# Editing a minibinder against a dioxygenase subunit

The target was the small subunit of a ring-hydroxylating dioxygenase from Burkholderiales.

Target sequence: MLKKIDDSESLLDTAALAPLQRFVERECRLLDEQRFEEWLALYLPEATYWAPATRDNPDPDSQVSLFWDDKETMQTRVQRLLHPEIHSQIPASVTVRLTSNFRAAVAPGGEKDAYQVECRFIMVEDRLGSPRQQFAGTFNYLLVQNGAAFRIRQKRVDLTNCDHAFHTLTQPF

Starting binder: GYKEQQQENLSVLVENQQLEFSKQKKKGMSFKLIESMIAFWQQILQNPYLIEENRKILEDMIAEAKEIYAKKLAAQ

The two are predicted to dock like this:
């Protein structure tokens, strides 16, 4: 499963981190702008999207997840978001995601051009007639570089309140 | 309003859990995962905004998960 960056690993310097950070910021912007098909295209065919429902979850096969999606499942969710008459998303949600405290390393396991990227995030979601929802936590990515482009092989979302009876989004984090 | 948002959020959560349970059943579930899912679903059942339809779905999933657990234990 997606491993977190080890404090003993050599972190990428500022110059090497910058394009990875810009990519993560682009993913967040696509979601904030409700550009869900473009967002989904960032993910590789074999990609996974994981939001654990328990603290310190080592893998999705041992403890419950909020989301544990393959790309097929992500496609289904996107189709529901694009067809509001089938999915009750009227009025649409408005979101803002802020990310900070980025760090990155070459991914373990020897795969060329694969990088682990970690950042903190805070986001709000507003929908007319509903109270504001707030989320905070950590994003962990496994990104694969092909030329100047990056694609997502894995995204892990660790919410600060993942294990409480709670609110969730109708869209991806 | 607030009540309707909470009800909708819970419906989405329950739907996601149905999907996750279906996928995990096909892969094969560890004892630990089954226990974790049941505990999480039991916590959701305590939510006052859970509509009756979703309550029934969770109760049915919990019952099925317990049966899977018992069968897995017997086969050990």
């Amino acid at each position: 499963m997606l491993k977190k960056i080890d404090d003993s690993e050599s972190l990428l310097d500022t110059a090497a981190l910058a394009p990875l950070q810009r990519f993560v910021e682009r993913e967040c912007r696509l979601l904030d702008e409700q550009r869900f098909e473009e967002w989904l295209a960032l993910y590789l065919p074999e990609a996974t999207y994981w939001a654990p429902a328990t603290r310190d979850n080592p893998d999705p096969d041992s403890q419950v997840s909020l989301f544990w999606d393959d790309k097929e499942t992500m496609q289904t969710r996107v189709q529901r978001l694009l067809h509001p008459e089938i999915h009750s998303q009227i009025p649409a949600s408005v979101t803002v995601r802020l990310t900070s405290n980025f760090r990155a390393a070459v991914a373990p396991g020897g795969e060329k051009d694969a990088y682990q990227v970690e950042c903190r995030f805070i986001m709000v979601e507003d929908r007319l007639g509903s109270p504001r929802q707030q989320f905070a936590g950590t994003f962990n990515y496994l990104l694969v570089q092909n030329g100047a482009a990056f694609r997502i092989r894995q995204k892990r979302v660790d919410l600060t309140n993942c294990d409480h009876a709670f609110h969730t989004l109708t869209q991806p984090f | 309003g607030y009540k309707e948002q909470q009800q909708e959020n819970l419906s989405v959560l329950v739907e996601n859990q149905q999907l996750e349970f279906s996928k995990q059943k096909k892969k094969g579930m560890s004892f630990k995962l089954i226990e974790s899912m049941i505990a999480f679903w039991q916590q959701i059942l305590q939510n006052p905004y859970l509509i009756e339809e979703n309550r029934k779905i969770l109760e049915d999933m919990i019952a099925e998960a317990k049966e899977i657990y018992a069968k897995k234990l017997a086969a050990q």

All structures and binding effects described here were computed predictions, not measurements.

## Round 1: L10M/E20L/F40V

When L10M/E20L/F40V was introduced into the starting binder, predicted binding weakened sharply. In the binder's second helix, F40 had rested against target A53, V64, L66 and F166, while the smaller valine reached only V64 and F166. In the first helix, L20 still met target W68 and M10 made no lasting contact. Losing the aromatic ring was the likeliest cost, and the starting design remained the incumbent.

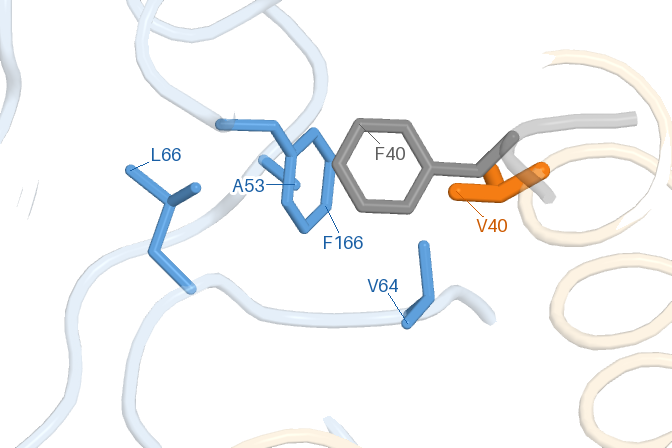
F40V beside target A53, V64, L66 and F166, with the old side chain gray, the new one orange and target residues blue. Here and below, any dashes link polar atoms that lie close in one sampled model; some don't hold up in repeat predictions, and the text doesn't count them.

## Round 2: L33I/M37V

L33I/M37V left predicted affinity below the incumbent's. Both second-helix positions kept their neighbors: target D61, S62 and Q63 for residue 33, and target V64 for residue 37. A backbone hydrogen bond to target S62 disappeared. Isoleucine and valine branch close to the backbone, which may have suited this helix less well.

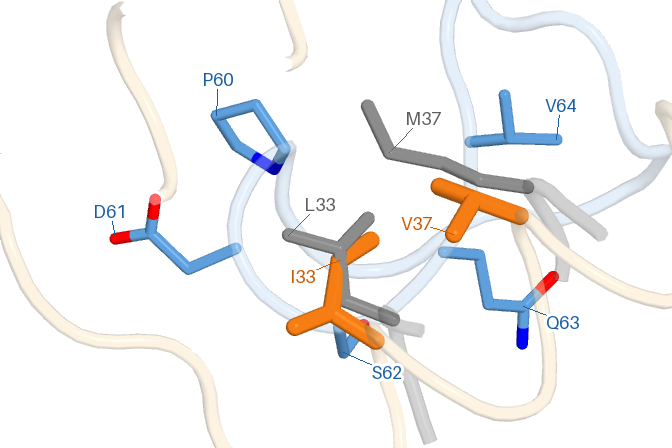
L33I/M37V beside target residues P60 through V64.

## Round 3: Q24H/M61L

The Q24H/M61L change helped predicted binding and was carried forward. Binder Q24 had only grazed the target, whereas histidine hydrogen-bonded to the backbone of target P60 and lay against D61. Position 61, in the binder's third helix, had no steady contact either way, so histidine probably mattered more. Binder L33 lost its backbone bond to target S62, suggesting that bond was dispensable.

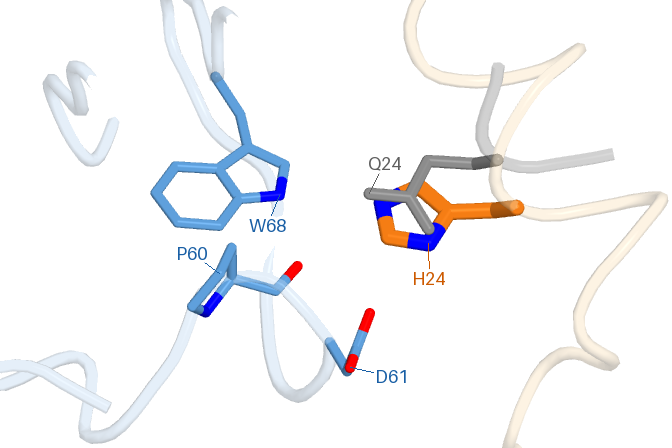
Q24H beside target P60, D61 and W68.

## Round 4: S11D/N47D

With S11D/N47D, modelled binding came out stronger, giving a new incumbent. In a binder loop, N47 had merely brushed target F166; aspartate, a good acceptor, formed a hydrogen bond with target H167. Binder position 11 made no stable contact before or after. The new bond may have helped offset losses elsewhere, including binder N9's bond to target Q133.

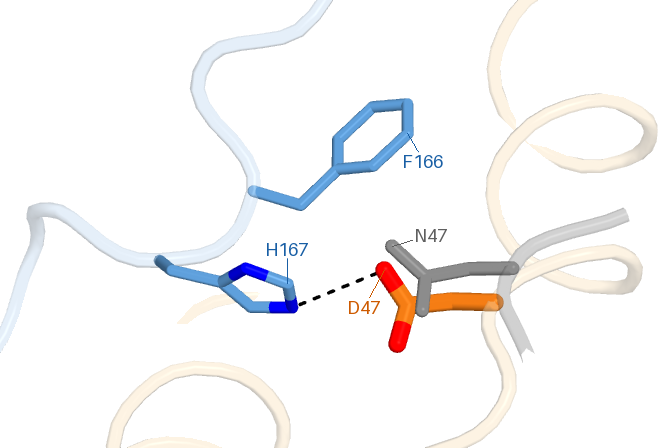
N47D beside target F166 and H167.

## Round 5: Y2L/K32Y

The Y2L/K32Y pair underperformed the incumbent in the predictions. Leucine kept binder position 2 against target P131 but lacked the earlier backbone hydrogen bond to target S130. Binder Y32 leaned on target Q63, as lysine had. Other contacts were gained nearby, so the structures did not clearly explain the decline.

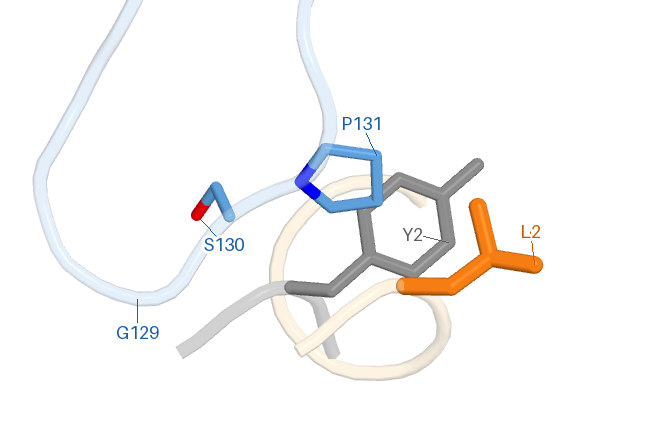
Y2L beside target G129, S130 and P131.

## Round 6: Y2H/E20I/K27R

When Y2H/E20I/K27R went into the incumbent, predicted binding improved, and all three edits were kept. Binder E20 had hydrogen-bonded to target W68's backbone but sat near the similarly charged D69. Isoleucine traded both interactions for broader packing across target S65, F67 and W68.

Binder R27 preserved the salt bridge to target D61 and added contact with W68, while binder H2 stayed on target P131 and made a backbone bond with G129. Less repulsion and better coverage of the aromatic patch plausibly helped, though no edit was tested alone.

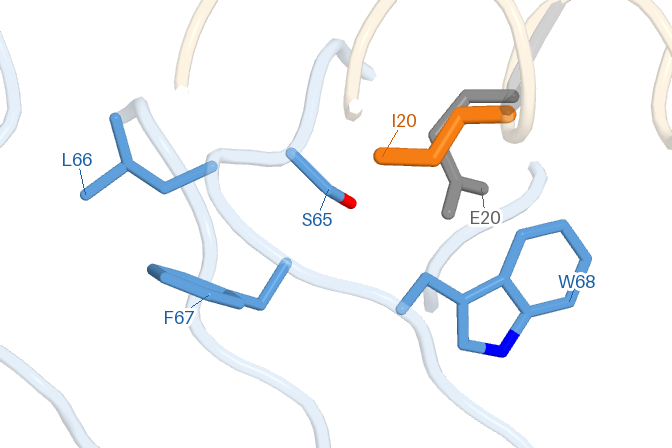
E20I beside target S65, L66, F67 and W68.

## Round 7: E4I/I20S

After E4I/I20S, computed affinity was diminished. Serine at binder position 20 hardly reached target W68 and gave up the packing on S65 and F67. Binder E4 had only skimmed target I90, and its replacement found no regular partner. Lost hydrophobic coverage at position 20 seemed the better explanation.

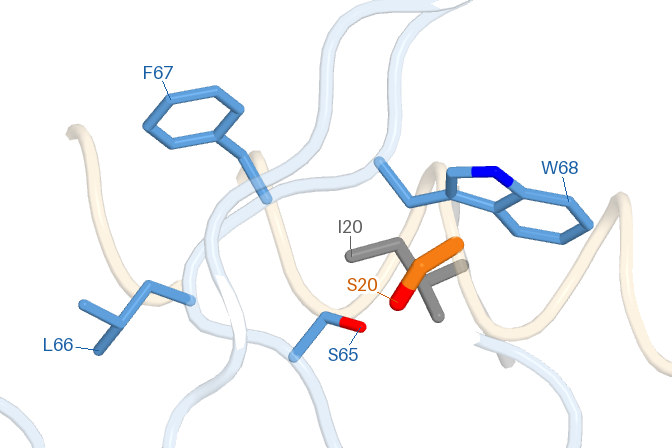
I20S beside target residues S65 through W68.

## Round 8: V12L/I20V/H24N

The V12L/I20V/H24N change badly hurt predicted binding. Binder L12 reached target I90 as well as T170, but the shorter V20 retained only target F67. Binder N24 lost the bond to target P60's backbone and scarcely met W68. Retreat from that tryptophan may have outweighed anything leucine added.

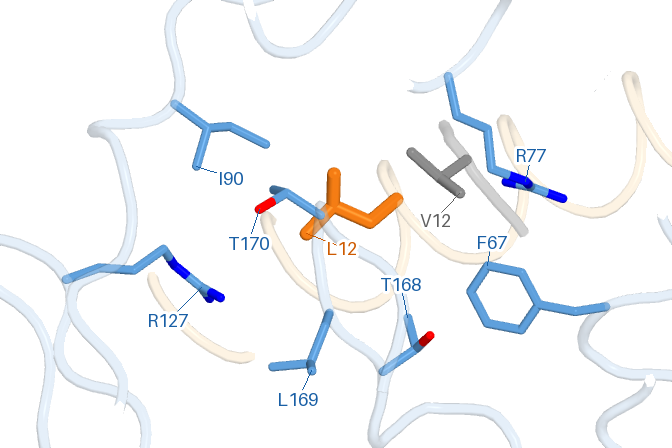
V12L amid target residues including I90 and T170.

## Round 9: I20W/F40M

With I20W/F40M, predicted binding came out much weaker. Binder W20 spread onto target Q63 and V64 but left F67, and binder K23 and H24 no longer lay against target W68. Binder M40 lost target L66 and F166. Tryptophan may have been too bulky, and methionine a poor substitute for a flat ring.

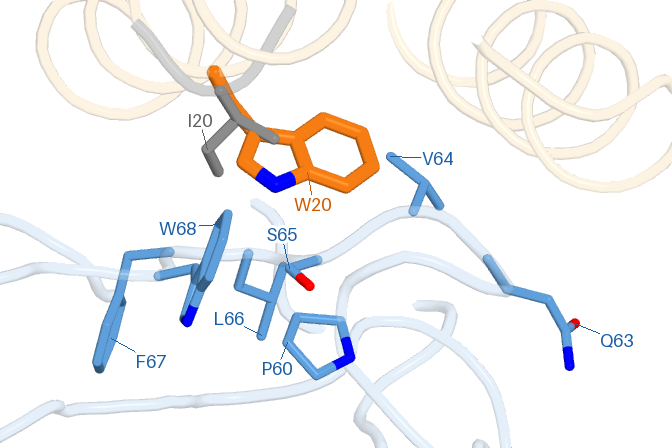
I20W beside target P60 and Q63 through W68.

## Round 10: L13E/N16E/L33R

The L13E/N16E/L33R set fell far behind the incumbent, and no reliable bound arrangement was predicted. Previously, binder L13 had touched target F166, N16 had hydrogen-bonded to target L66 and R77, and L33 had lined the target's D61–Q63 loop. Burying new charges there could be costly, but there were no trustworthy contacts to confirm this.

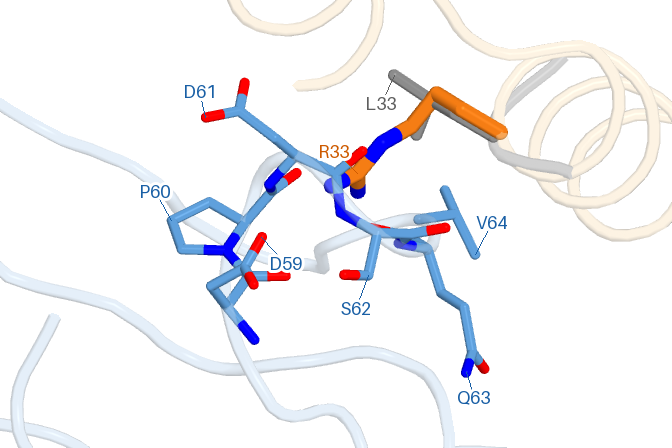
L33R laid onto the incumbent's pose, beside target D59 through V64.

## Round 11: N9F/R27E

N9F/R27E lowered expected affinity. Reversing the charge at binder position 27 replaced a salt bridge to target D61 with likely repulsion and removed packing on W68. Binder F9 contacted target H167 and T168 but could not reproduce asparagine's hydrogen bond to the T168 backbone. Either edit could have contributed.

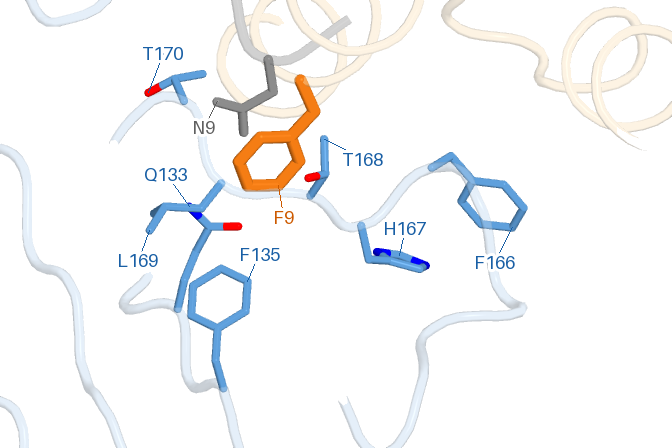
N9F amid target residues including Q133, H167 and T168.

## Round 12: L33T/S36L

The L33T/S36L change cut modelled binding steeply. Binder T33 hydrogen-bonded to target D61's backbone but surrendered leucine's packing along that loop. Binder L36, lacking serine's hydroxyl, lost the bond to target V64's backbone, along with contact with Q63. This stretch appeared to prefer the original pairing of leucine with a small polar neighbor.

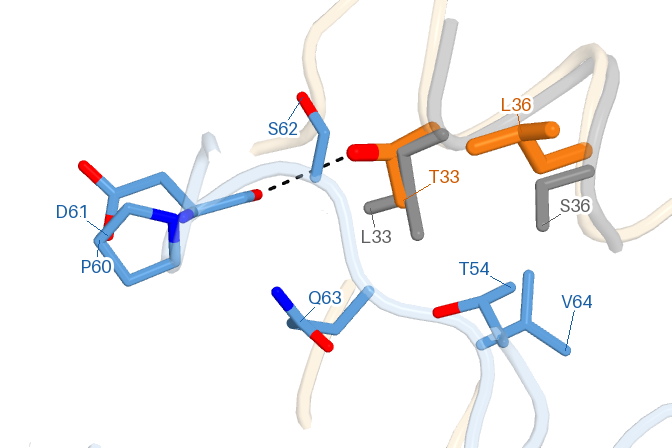
L33T/S36L beside target T54 and P60 through V64.

## Round 13: I20M/K23Y/F40W

With I20M/K23Y/F40W, binding was predicted to be far weaker. Binder M20 lost target F67, and Y23 touched target W68 and D70 without lysine's hydrogen bond to the W68 backbone. Despite its size, binder W40 missed target A53 and F166, suggesting that shape counted for more than bulk.

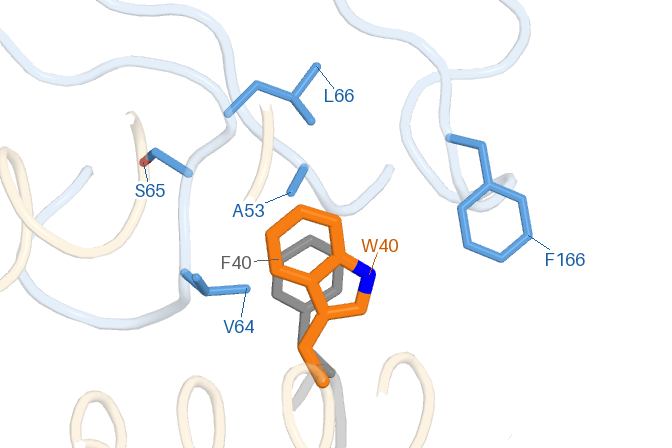
F40W beside target A53, V64, S65, L66 and F166.

## Round 14: Q17L/L33F

The Q17L/L33F pair trailed the incumbent by a wide predicted margin. Leucine at binder position 17 could not make glutamine's hydrogen bond to target S65's backbone. Binder F33 kept the same loop partners, but binder K23, H24 and R27 all lost their packing against target W68, hinting at a wider disturbance along the first helix.

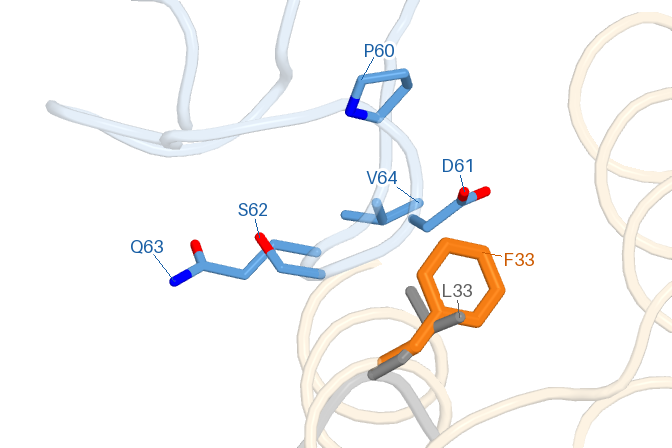
L33F beside target residues P60 through V64.

## Round 15: N16Y/H24K

When N16Y/H24K was introduced, computed binding dropped greatly. Binder N16 had linked target L66's backbone with R77 while resting on F67; tyrosine instead lay against target T73, T76 and R77 and bonded to R77's backbone. Binder K24 kept the bond to target P60 and gained a salt bridge with D61, but left W68. The new contacts apparently could not replace those along the target's strand.

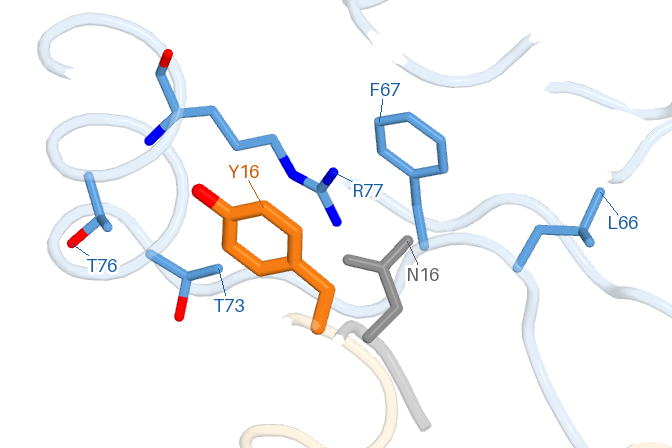
N16Y beside target L66, F67, T73, T76 and R77.

## Round 16: K23I/R27H

The K23I/R27H change severely hurt predicted binding. Binder I23 lost the hydrogen bond to target W68's backbone and made only glancing contacts. Binder H27 held neither target D61 nor W68. Long, positively charged side chains probably supplied reach and polar pairing that the shorter replacements lacked.

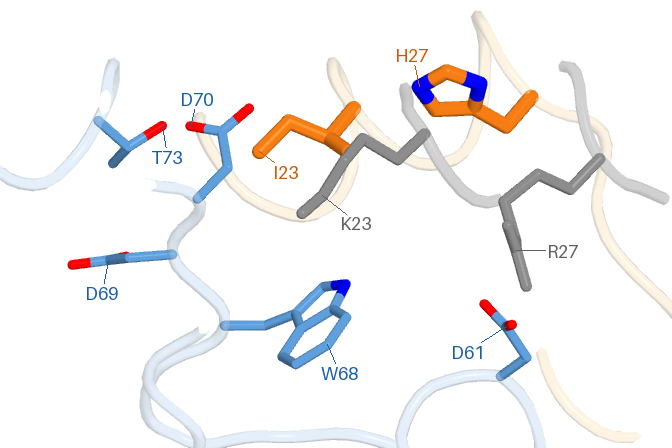
K23I/R27H beside target D61, W68, D69, D70 and T73.

## Round 17: L13G/Q17L

With L13G/Q17L, modelled binding came out far below the incumbent's. Glycine, which also tends to destabilize helices, removed the binder side chain resting on target F166. Binder L17 now met that ring but lost the bond to target S65, and binder I20 slipped off target S65 and W68. Both lost contacts and a looser helix could have contributed.

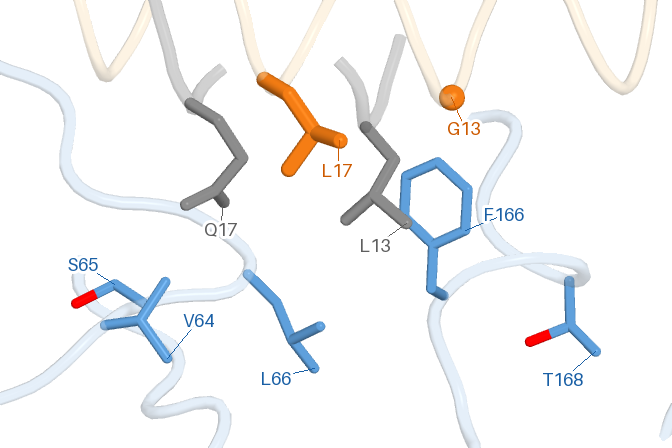
L13G/Q17L beside target V64, S65, L66, F166 and T168.

## The best design

The round 6 incumbent finished best, with predicted binding far better than the start's. It carried Y2H/S11D/E20I/Q24H/K27R/N47D/M61L.

Final binder: GHKEQQQENLDVLVENQQLIFSKHKKRGMSFKLIESMIAFWQQILQDPYLIEENRKILEDLIAEAKEIYAKKLAAQ

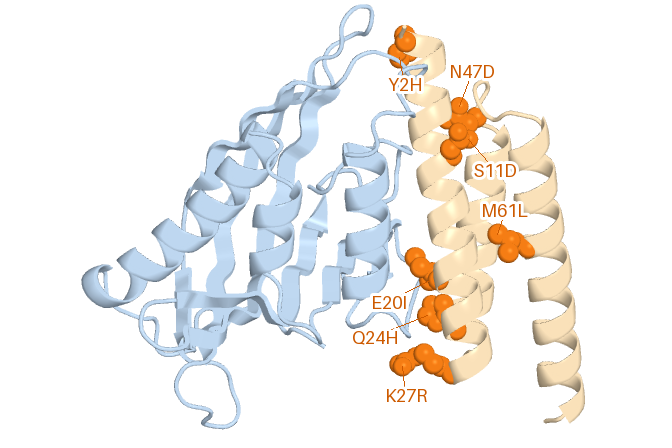
The final complex, with the target pale blue, the binder pale orange and side chains that differ from the start as orange spheres.

## What this target wants from a binder

Because edits came in groups, preferences at single positions were inferences. The predictions favored a first helix that covered target F67 and W68 while hydrogen-bonding to the target's backbone. Isoleucine at binder position 20 supplied the hydrophobic fit. Binder N16, Q17, K23 and H24 supplied donors for target L66, S65, W68 and P60, respectively, and binder R27 offered a positive charge to target D61. Earlier in that helix, hydrophobic L13 rested on target F166, and the amide of N9 bonded to target T168.

On the binder's second helix, the predictions favored leucine at 33 along the target's D61–Q63 loop, a small serine at 36 bonding to target V64, and phenylalanine at 40 across target A53, V64, L66 and F166.

They disfavored acidic side chains at binder positions 20 and 27, near target D69 and D61, and designs that shrank or enlarged binder I20, L33 or F40. They also consistently went against designs that traded the backbone-binding donors at binder positions 9, 16, 17, 23 or 36 for hydrophobic or aromatic bulk.